Computed effects of mutations in a three-helix minibinder against a Nocardia recombinase family protein

The target is a recombinase family protein from Nocardia, and the sequence used here may be one domain of it. The site addressed by the binder poses a mixed chemical problem. Part of it is greasy: target residues Leu83, Ile90, Pro95, Ile99, Trp102, Leu104, Leu107 and Leu108 offer nonpolar surface. Among and around them lie charged and polar groups, including Arg32, Glu64, Glu88 and Arg101, together with exposed backbone at Thr33, Gly34, Thr87, Pro95 and Ser98. A binder must cover the first kind of surface without leaving the second kind poorly matched.

Target sequence: MSTPRAVGYLRRDISGEHQPWHETGIRSVASRTGYTLCKTVALSGTADDPIAQLIDTVRRSRAEAVIVPTLEHVGGEVPERLLREVTEVIPVDNPHQSIARWPLAALLAPPDRDRRPDPHTTNAKPRQ

The starting design is an 85-residue minibinder with three helices. Helix 1 provides most of the interface. Its Leu16, Leu21 and Ile24 cover nonpolar surface, while Arg9, Arg20 and Asp28 make polar or charged contacts. Helix 2 contributes Arg51 and Lys55, and helix 3 contributes Lys72 and Val79.

Starting design: SLKEKIETRKVLDDVLGMIRLIFIMIHDFQEEYGSGNPEVIELKKQVSEIRKRAKKNQENKKVLKEMKKELKEIGKKLVKVIEAQ

The predicted pose of the binder on its target:
């Protein structure tokens, strides 16, 4: 019955005047995705190694996910060292981000045994 | 190999995305219709268990692919409950 924990994260210099809105969005997404939000880490743009500071907080909180307003806050793509500490990073602006590769209609419709995405371009094959 | 790790991470990302979608659908249903529907409560329990298993099996592509099938079935049941409103 215990709900897994998440840590919110934002850069103050990226959020600017929108920081309260971003913090509200982080709380909302945590609730909607079934996480308990332990705290939100807000760092200035001049912080030394903000990802390392985030990782320290993740470890102390025993968090399994990080929630950010946008991926820009972690540098545009999720750093590998962060993914070694949490399973997922959830952007508030697109909390179902991997669904863009998995259309909602495919989740909600029965599989068509003869109809599938183009195996050469859309069948989610490895990038290499 | 690196290639296999990348392939497995993609399957994991699909599973996690499906889990997030289902949690969001359940949350939104319960906000609108209340949290007492026993079928939705059971589906939430099932997707919660799958999330725990996925986090424990992040490098096991076979298990993750089986979870995708389980999540599709949960999604179908959830859609039927939503449509019955």
């Amino acid at each position: 019955m215990s709900t897994p924990r998440a840590v919110g994260y934002l850069r103050r210099d990226i959020s600017g005047e929108h920081q309260p809105w971003h913090e509200t969005g982080i709380r909302s997404v945590a609730s909607r995705t079934g996480y308990t939000l332990c705290k939100t880490v807000a760092l200035s743009g001049t912080a030394d190694d903000p990802i390392a500071q985030l990782i320290d907080t993740v470890r102390r909180s025993r968090a399994e996910a990080v929630i950010v307003p946008t991926l820009e806050h972690v540098g545009g793509e999720v750093p590998e060292r962060l993914l070694r500490e949490v399973t997922e990073v959830i952007p508030v602006d697109n909390p179902h981000q991997s669904i863009a590769r998995w259309p909602l209609a495919a989740l909600l419709a029965p599989p068509d045994r003869d109809r599938r995405p183009d195996p050469h371009t859309t069948n989610a094959k490895p990038r290499q | 190999s690196l290639k296999e790790k990348i392939e497995t991470r993609k399957v994991l990302d699909d599973v996690l995305g499906m889990i997030r979608l289902i949690f969001i659908m359940i949350h939104d249903f319960q906000e609108e219709y209340g949290s007492g529907n026993p079928e939705v409560i059971e589906l939430k329990k099932q997707v919660s268990e799958i999330r725990k298993r996925a986090k424990k099996n992040q490098e096991n592509k076979k298990v993750l692919k089986e979870m995708k099938k389980e999540l599709k079935e949960i999604g179908k049941k959830l859609v039927k409950v939503i449509e019955a409103q």

All structures and outcomes below come from modelling, not measurement; they are plausible but untested, and whether any of these designs really binds is unknown. Each design is compared with the reference, meaning the best-ranked design so far, which at first is the starting design.

With p.Leu16Asn + p.Ile24Met + p.Val79Ile, the association of this binder with the target seems to deteriorate, by a large predicted margin, so the reference stays. In the reference, binder Leu16 lies against target Thr87 and Glu88. Asn16 instead forms a hydrogen bond to the backbone of Thr87. Met24 keeps the contacts of Ile24 with target Arg32, Thr33 and Pro95, and Ile79 still covers Leu108. The loss of nonpolar surface at position 16 may contribute, but the pose also shifts and the three mutations are not separated.

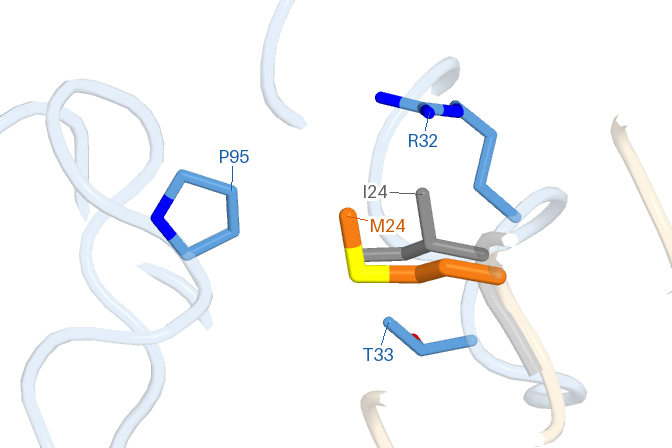
Close-up of p.Ile24Met with target residues Arg32, Thr33 and Pro95; the old side chain is gray, the new one orange and the target's residues blue. Here and below, any dashes link polar atoms that lie close in one sampled model; the description keeps to bonds found in a majority of the models.

Following p.Met18Leu + p.Leu21Phe + p.Ile24Met, this binder is predicted to bind the target about as tightly as the reference, which is retained. Met18 touches target Trp102, and Leu18 loses that contact. Phe21 gives up Ile99 but reaches His96 while still covering Leu104 and Leu107. Met24 keeps its predecessor's contacts and adds His96. The new nonpolar and aromatic contacts probably offset the lost ones, leaving little net change.

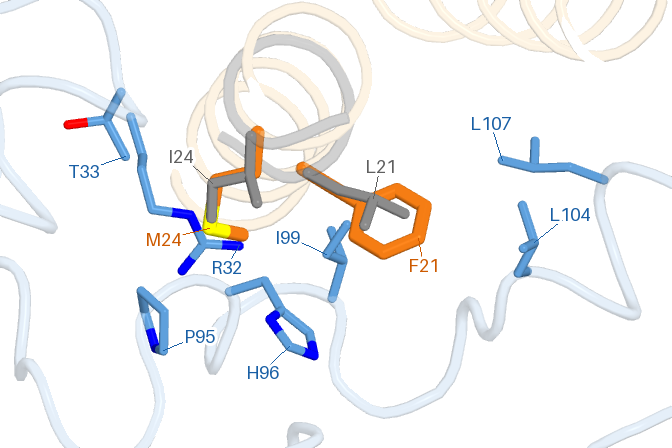
Close-up of p.Ile24Met and p.Leu21Phe with target residues Arg32, Thr33, Pro95, His96, Ile99, Leu104 and Leu107.

Model output for p.Asp14Gln + p.Phe23Met + p.Gln58Arg: unaltered binding to the target, with the reference kept. Asp14 forms a salt bridge with target Arg101, which the uncharged Gln14 cannot replace. Met23 stays against Thr33 but leaves Gly34. In the loop after helix 2, Gln58 only grazes Thr87, whereas Arg58 hydrogen-bonds to the backbone of Leu83. This new polar contact may compensate for the lost salt bridge, although the shifted pose brings other small changes as well.

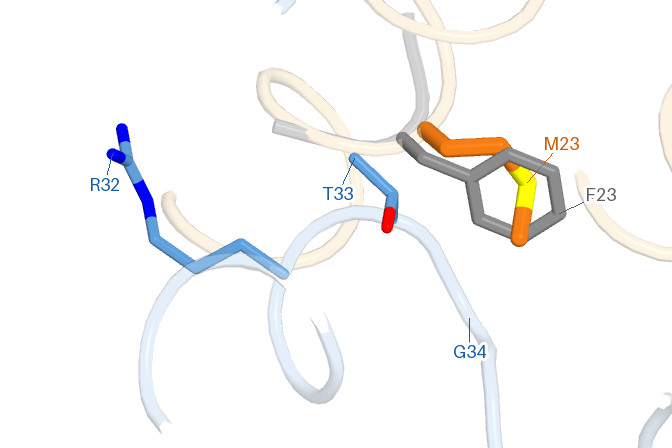
Close-up of p.Phe23Met with target residues Arg32, Thr33 and Gly34.

With p.Phe23Met + p.Lys52Arg + p.Gly75Leu, the association of this binder with the target seems to improve, and the prediction is a plain gain. The design becomes the reference and all three mutations are carried forward. Met23 again keeps Thr33 and loses Gly34. Lys52, on helix 2, has only a marginal contact with target Met1, and Arg52 has no steady one. The clearest addition is on helix 3, where Gly75 has no side chain to offer and Leu75 covers target Leu107. That nonpolar pairing is a likely contributor, but the mutations arrive together and binder Arg51 also gains contact with Tyr35.

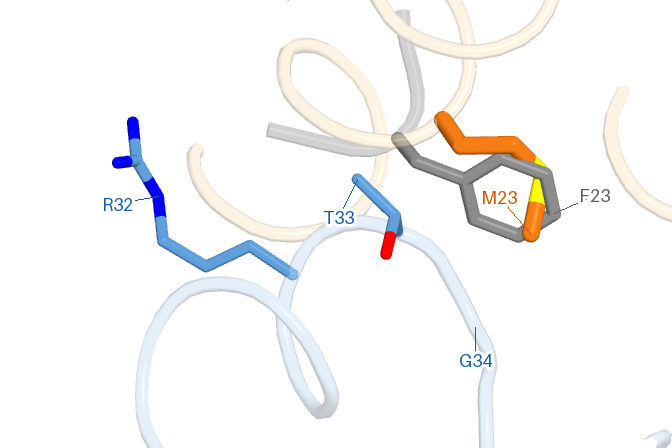
Close-up of p.Phe23Met with target residues Arg32, Thr33 and Gly34.

Following p.Arg20Val, this binder is predicted to bind the target as tightly as the reference, which does not change. Arg20, in the middle of helix 1, lies against target Thr33 and Ile90, forms a salt bridge with Glu88 and hydrogen-bonds to the backbone of Pro95. Val20 gives up those polar interactions and rests on Pro95 and His96. The arginine therefore seems replaceable in this setting, perhaps because a nonpolar side chain suits the neighbouring proline. Elsewhere Gln58 gains a hydrogen bond to Thr87, while Asp14 loses its salt bridge with Arg101.

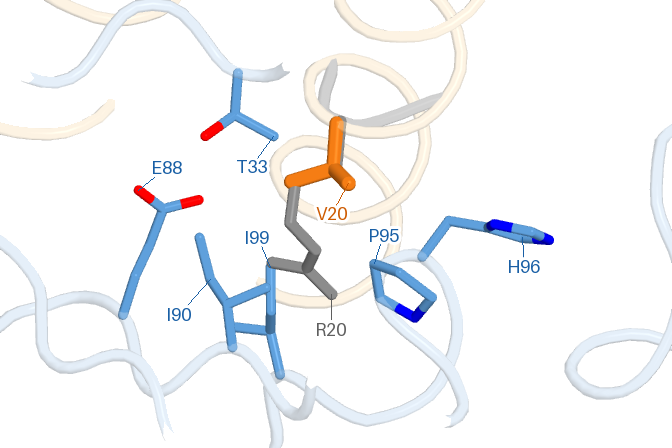
Close-up of p.Arg20Val, with the old binder laid onto the new pose, and target residues Thr33, Glu88, Ile90, Pro95, His96 and Ile99.

Model output for p.Lys76Arg: unaltered binding to the target, and the reference stands. Lys76, on helix 3, has no steady contact with the target, and Arg76 makes only a marginal one with Pro111. The positive charge is preserved and almost no interface is added, which fits the flat result.

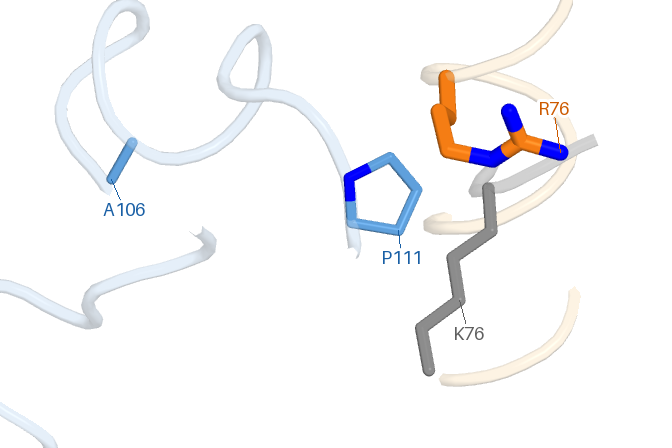
Close-up of p.Lys76Arg with target residues Ala106 and Pro111.

With p.Asp13Thr + p.Lys76Val + p.Val79Phe, the association of this binder with the target seems to deteriorate, and the reference is not replaced. In helix 1, Asp13 makes a hydrogen bond through its own backbone to target Ser98; Thr13 retains only a marginal contact there. Neither Val76 nor Phe79 gains a steady contact, so the added nonpolar bulk on helix 3 finds no evident partner. Arg51 also leaves Tyr35 as the pose shifts. The contacts do not show which mutation is responsible for the predicted loss.

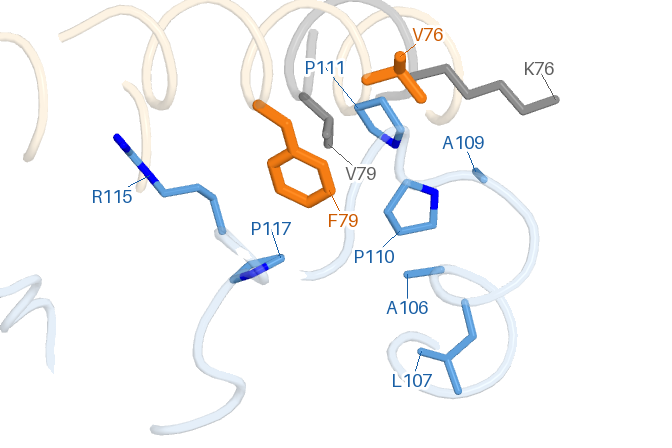
Close-up of p.Val79Phe and p.Lys76Val with target residues Ala106, Leu107, Ala109, Pro110, Pro111, Arg115 and Pro117.

Following p.Lys68Ile, this binder is predicted to bind the target more tightly. The design becomes the reference, and Ile68 is carried forward. Lys68, near the start of helix 3, has no steady contact, while Ile68 comes into light contact with target Trp102. A nonpolar side chain is plausibly a better neighbour for this aromatic residue than a charged lysine. The contact is small, however, and Leu21 loses Ile99 in the same model, so the contacts account for the gain only partly.

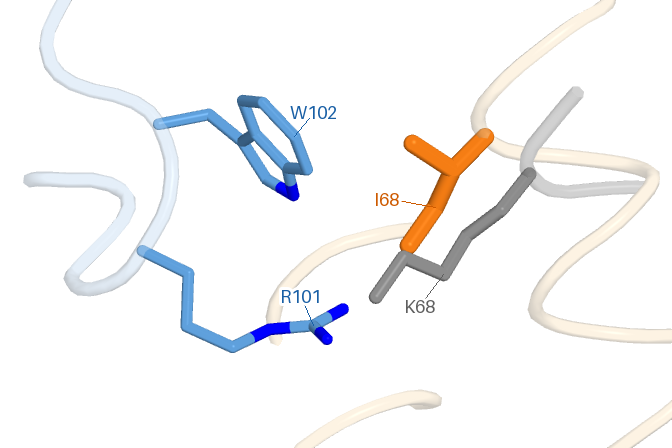
Close-up of p.Lys68Ile with target residues Arg101 and Trp102.

Model output for p.Ile24Met: unaltered binding to the target, so isoleucine remains in the reference. Ile24 sits in helix 1 against target Arg32, Thr33 and Pro95. Met24 keeps all three, adds His96 and regains a hydrogen bond between its backbone and that of Arg32. Leu21 recovers Ile99, but Arg20 loses His96. Both side chains are nonpolar and of similar size, which probably explains why the exchange is tolerated.

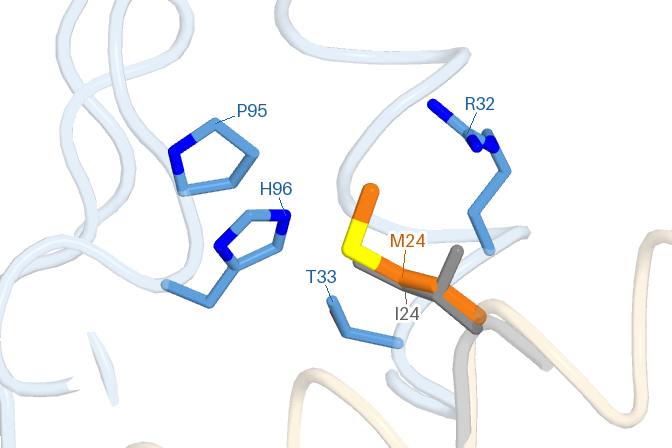
Close-up of p.Ile24Met with target residues Arg32, Thr33, Pro95 and His96.

With p.Arg9Ala, the association of this binder with the target seems to deteriorate, and the reference keeps Arg9. This residue, near the start of helix 1, lies along target Leu83 and uses its side chain to hydrogen-bond to the backbone of Thr87. Ala9 is too short for either role and has no steady contact. Leu16 also loses Glu88 as the pose shifts. The missing hydrogen bond and side-chain cover are the likely cause.

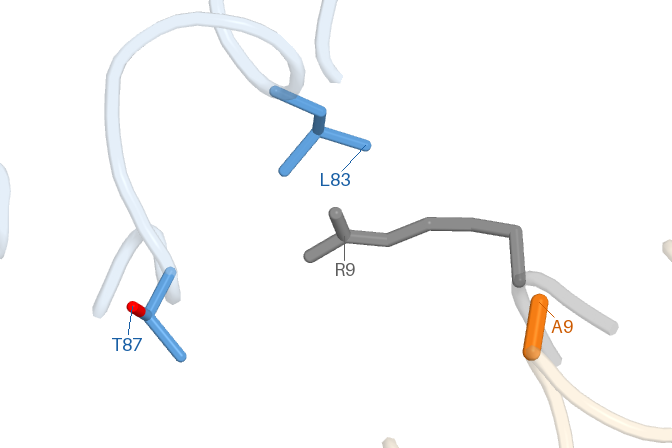
Close-up of p.Arg9Ala with target residues Leu83 and Thr87.

Following p.Met18Leu, this binder is predicted to bind the target as tightly as the reference, which retains methionine. Met18 has a marginal contact with target Ile99, and Leu18 settles more firmly against it. Exchanging one nonpolar side chain for another changes the chemistry little, and the slightly better contact does not register as a gain.

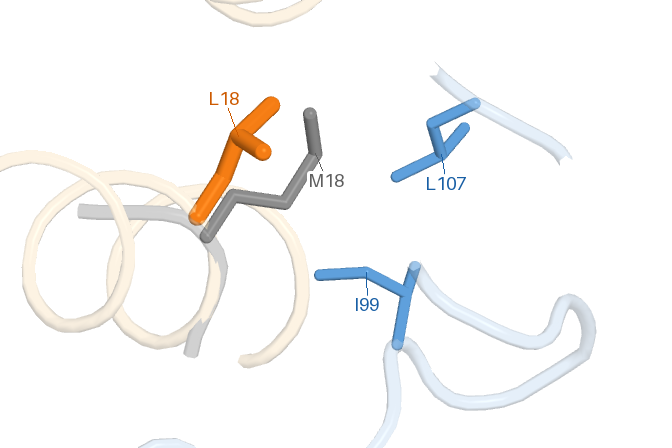
Close-up of p.Met18Leu with target residues Ile99 and Leu107.

Model output for p.Met18Leu + p.Arg20Ile + p.Lys72Ile: improved binding to the target. The design becomes the reference and carries all three mutations forward. Leu18 now covers both Ile99 and Trp102. Ile20 keeps the contacts of Arg20 with Thr33, Ile90, Pro95 and His96, but gives up the salt bridge with Glu88 and the hydrogen bond to the backbone of Pro95. Lys72, on helix 3, lies against Trp102, whereas Ile72 has only light contacts with Trp102, Leu107 and Leu108. A more nonpolar match to this surface is a reasonable explanation, but the gain belongs to the combination.

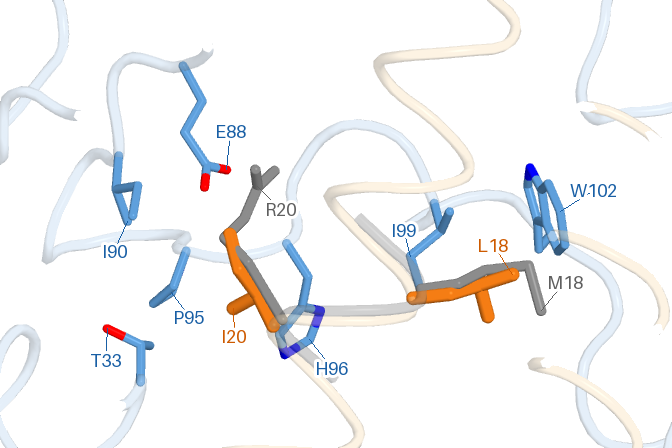
Close-up of p.Arg20Ile and p.Met18Leu with target residues Thr33, Glu88, Ile90, Pro95, His96, Ile99 and Trp102.

With p.Leu16Asn, the association of this binder with the target seems to deteriorate, and Leu16 stays in the reference. Leu16 covers target Thr87 and Glu88. Asn16 still touches Glu88 and gains a hydrogen bond to the backbone of Thr87, yet the prediction is worse. The new polar contact apparently does not repay the lost nonpolar surface. Contacts are also lost at Arg52, Lys55 and Ile68.

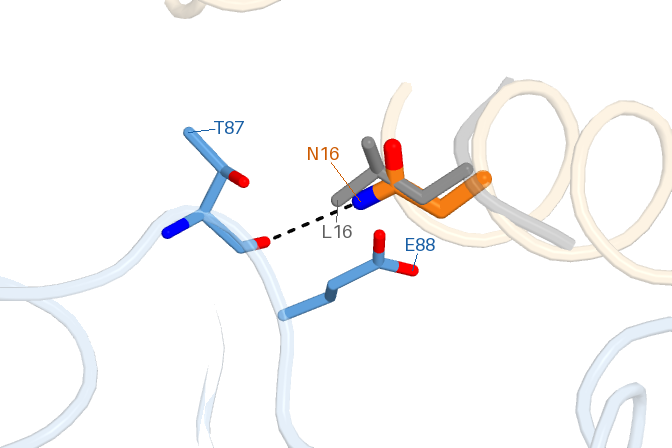
Close-up of p.Leu16Asn with target residues Thr87 and Glu88.

Following p.Ile20Tyr + p.Arg52Val + p.Lys76Tyr, this binder is predicted to bind the target far less tightly, and the reference is unchanged. In the reference, Ile20 covers Thr33, Ile90, Pro95 and His96, Arg52 rests on Met1, and Lys76 lies against Leu108. The model of the mutant does not place the binder reliably, so its new contacts cannot be interpreted. The bulk of Tyr20 may be hard to fit, but the other two mutations could matter equally.

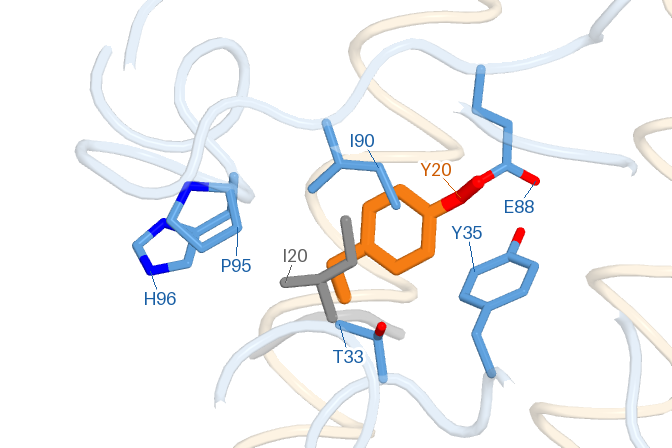
Close-up of p.Ile20Tyr with target residues Thr33, Tyr35, Glu88, Ile90, Pro95 and His96.

Model output for p.Ile20Ala + p.Ile24Leu + p.Leu75Phe: impaired binding to the target, with the reference retained. Ala20 keeps only His96 of the four residues that Ile20 covers. Leu24 still meets Arg32, Thr33 and Pro95, and Phe75 still meets Leu108. The small alanine leaves nonpolar surface uncovered, a probable contributor. The design also loses the salt bridge between binder Asp28 and target Arg32 and the hydrogen bond between Lys55 and Tyr35, so the cause remains shared.

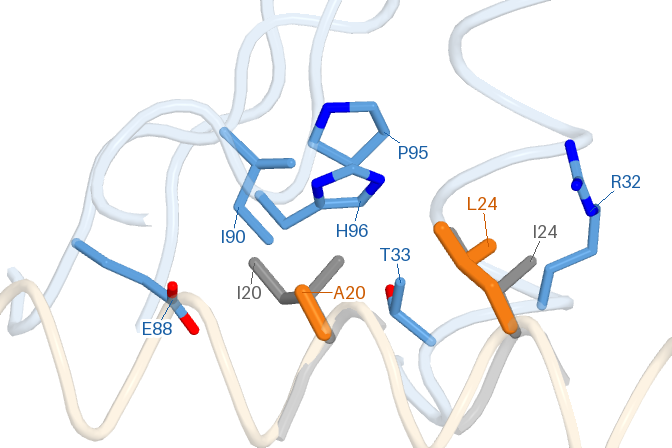
Close-up of p.Ile24Leu and p.Ile20Ala with target residues Arg32, Thr33, Glu88, Ile90, Pro95 and His96.

With p.Leu21Asn, the association of this binder with the target seems to deteriorate, by a large predicted margin, and the reference keeps leucine. Leu21 covers target His96 and Ile99. Asn21 stays near His96 and touches Leu104 but leaves Ile99. A polar amide is probably a poor substitute in this largely nonpolar setting. Asp14 also loses Trp102, and Lys76 loses Leu108.

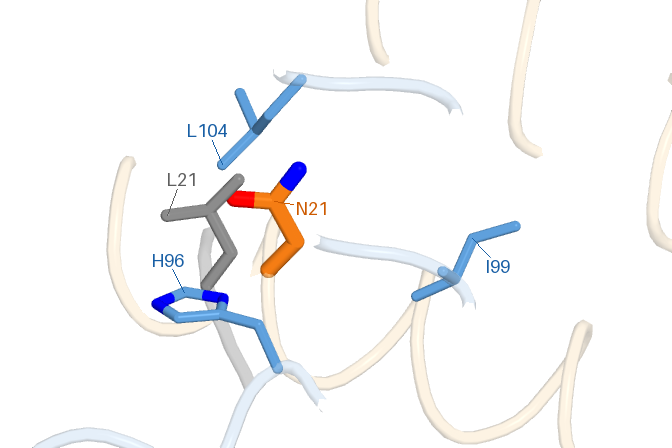
Close-up of p.Leu21Asn with target residues His96, Ile99 and Leu104.

The best design overall is therefore the one established by p.Met18Leu + p.Arg20Ile + p.Lys72Ile, on top of the earlier p.Phe23Met + p.Lys52Arg + p.Gly75Leu and p.Lys68Ile. It is predicted to bind far better than the starting design, and its modelled interface is confident.

Best design: SLKEKIETRKVLDDVLGLIILIMIMIHDFQEEYGSGNPEVIELKKQVSEIRRRAKKNQENKKVLKEMIKELIEILKKLVKVIEAQ

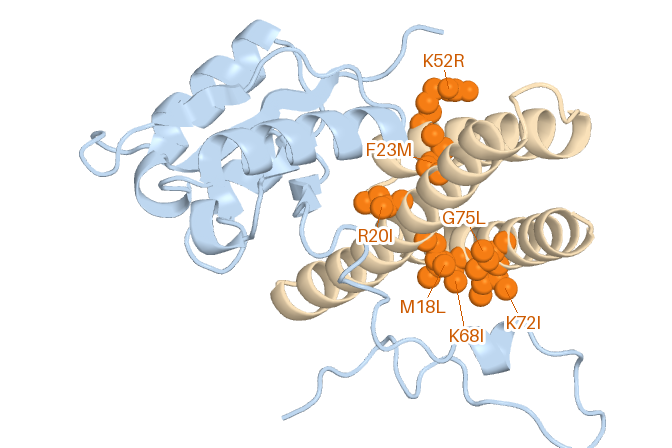
The whole final complex, with the target pale blue, the binder pale orange and the side chains that differ from the start shown as orange spheres.

Taken together, the predictions favor a binder whose first helix presents a nonpolar face to this target, framed by a few polar contacts. Leucine is favored at positions 16 and 21: asparagine alone is unfavorable at each, even where it gains a hydrogen bond or keeps part of the contact. Phe21 appears tolerable, though only within a combination. Position 24 accepts isoleucine or methionine equally well, while leucine there is unresolved. Position 18 accepts methionine or leucine.

At position 20, valine matches arginine and isoleucine belongs to an improved combination, so a medium-sized nonpolar side chain suits the surface around Pro95 and His96. Alanine and tyrosine appear only in combinations that fare worse, which advises caution about side chains that are too small or too bulky. On helix 3, isoleucine at position 68 is favored on its own. Leu75 and Ile72 are supported only as parts of improved combinations, and added bulk at positions 76 and 79 has no demonstrated benefit.

Polar contacts still matter where they have a defined partner. Arg9 is worth keeping for Leu83 and the backbone of Thr87. Asp28 opposite Arg32, Lys55 opposite Glu64, and Arg51 at the backbone of Thr33 and Gly34 also look useful, but they are never mutated here, so their importance rests on contacts alone. The main things to avoid are polar replacements at Leu16 and Leu21 and the truncation of Arg9.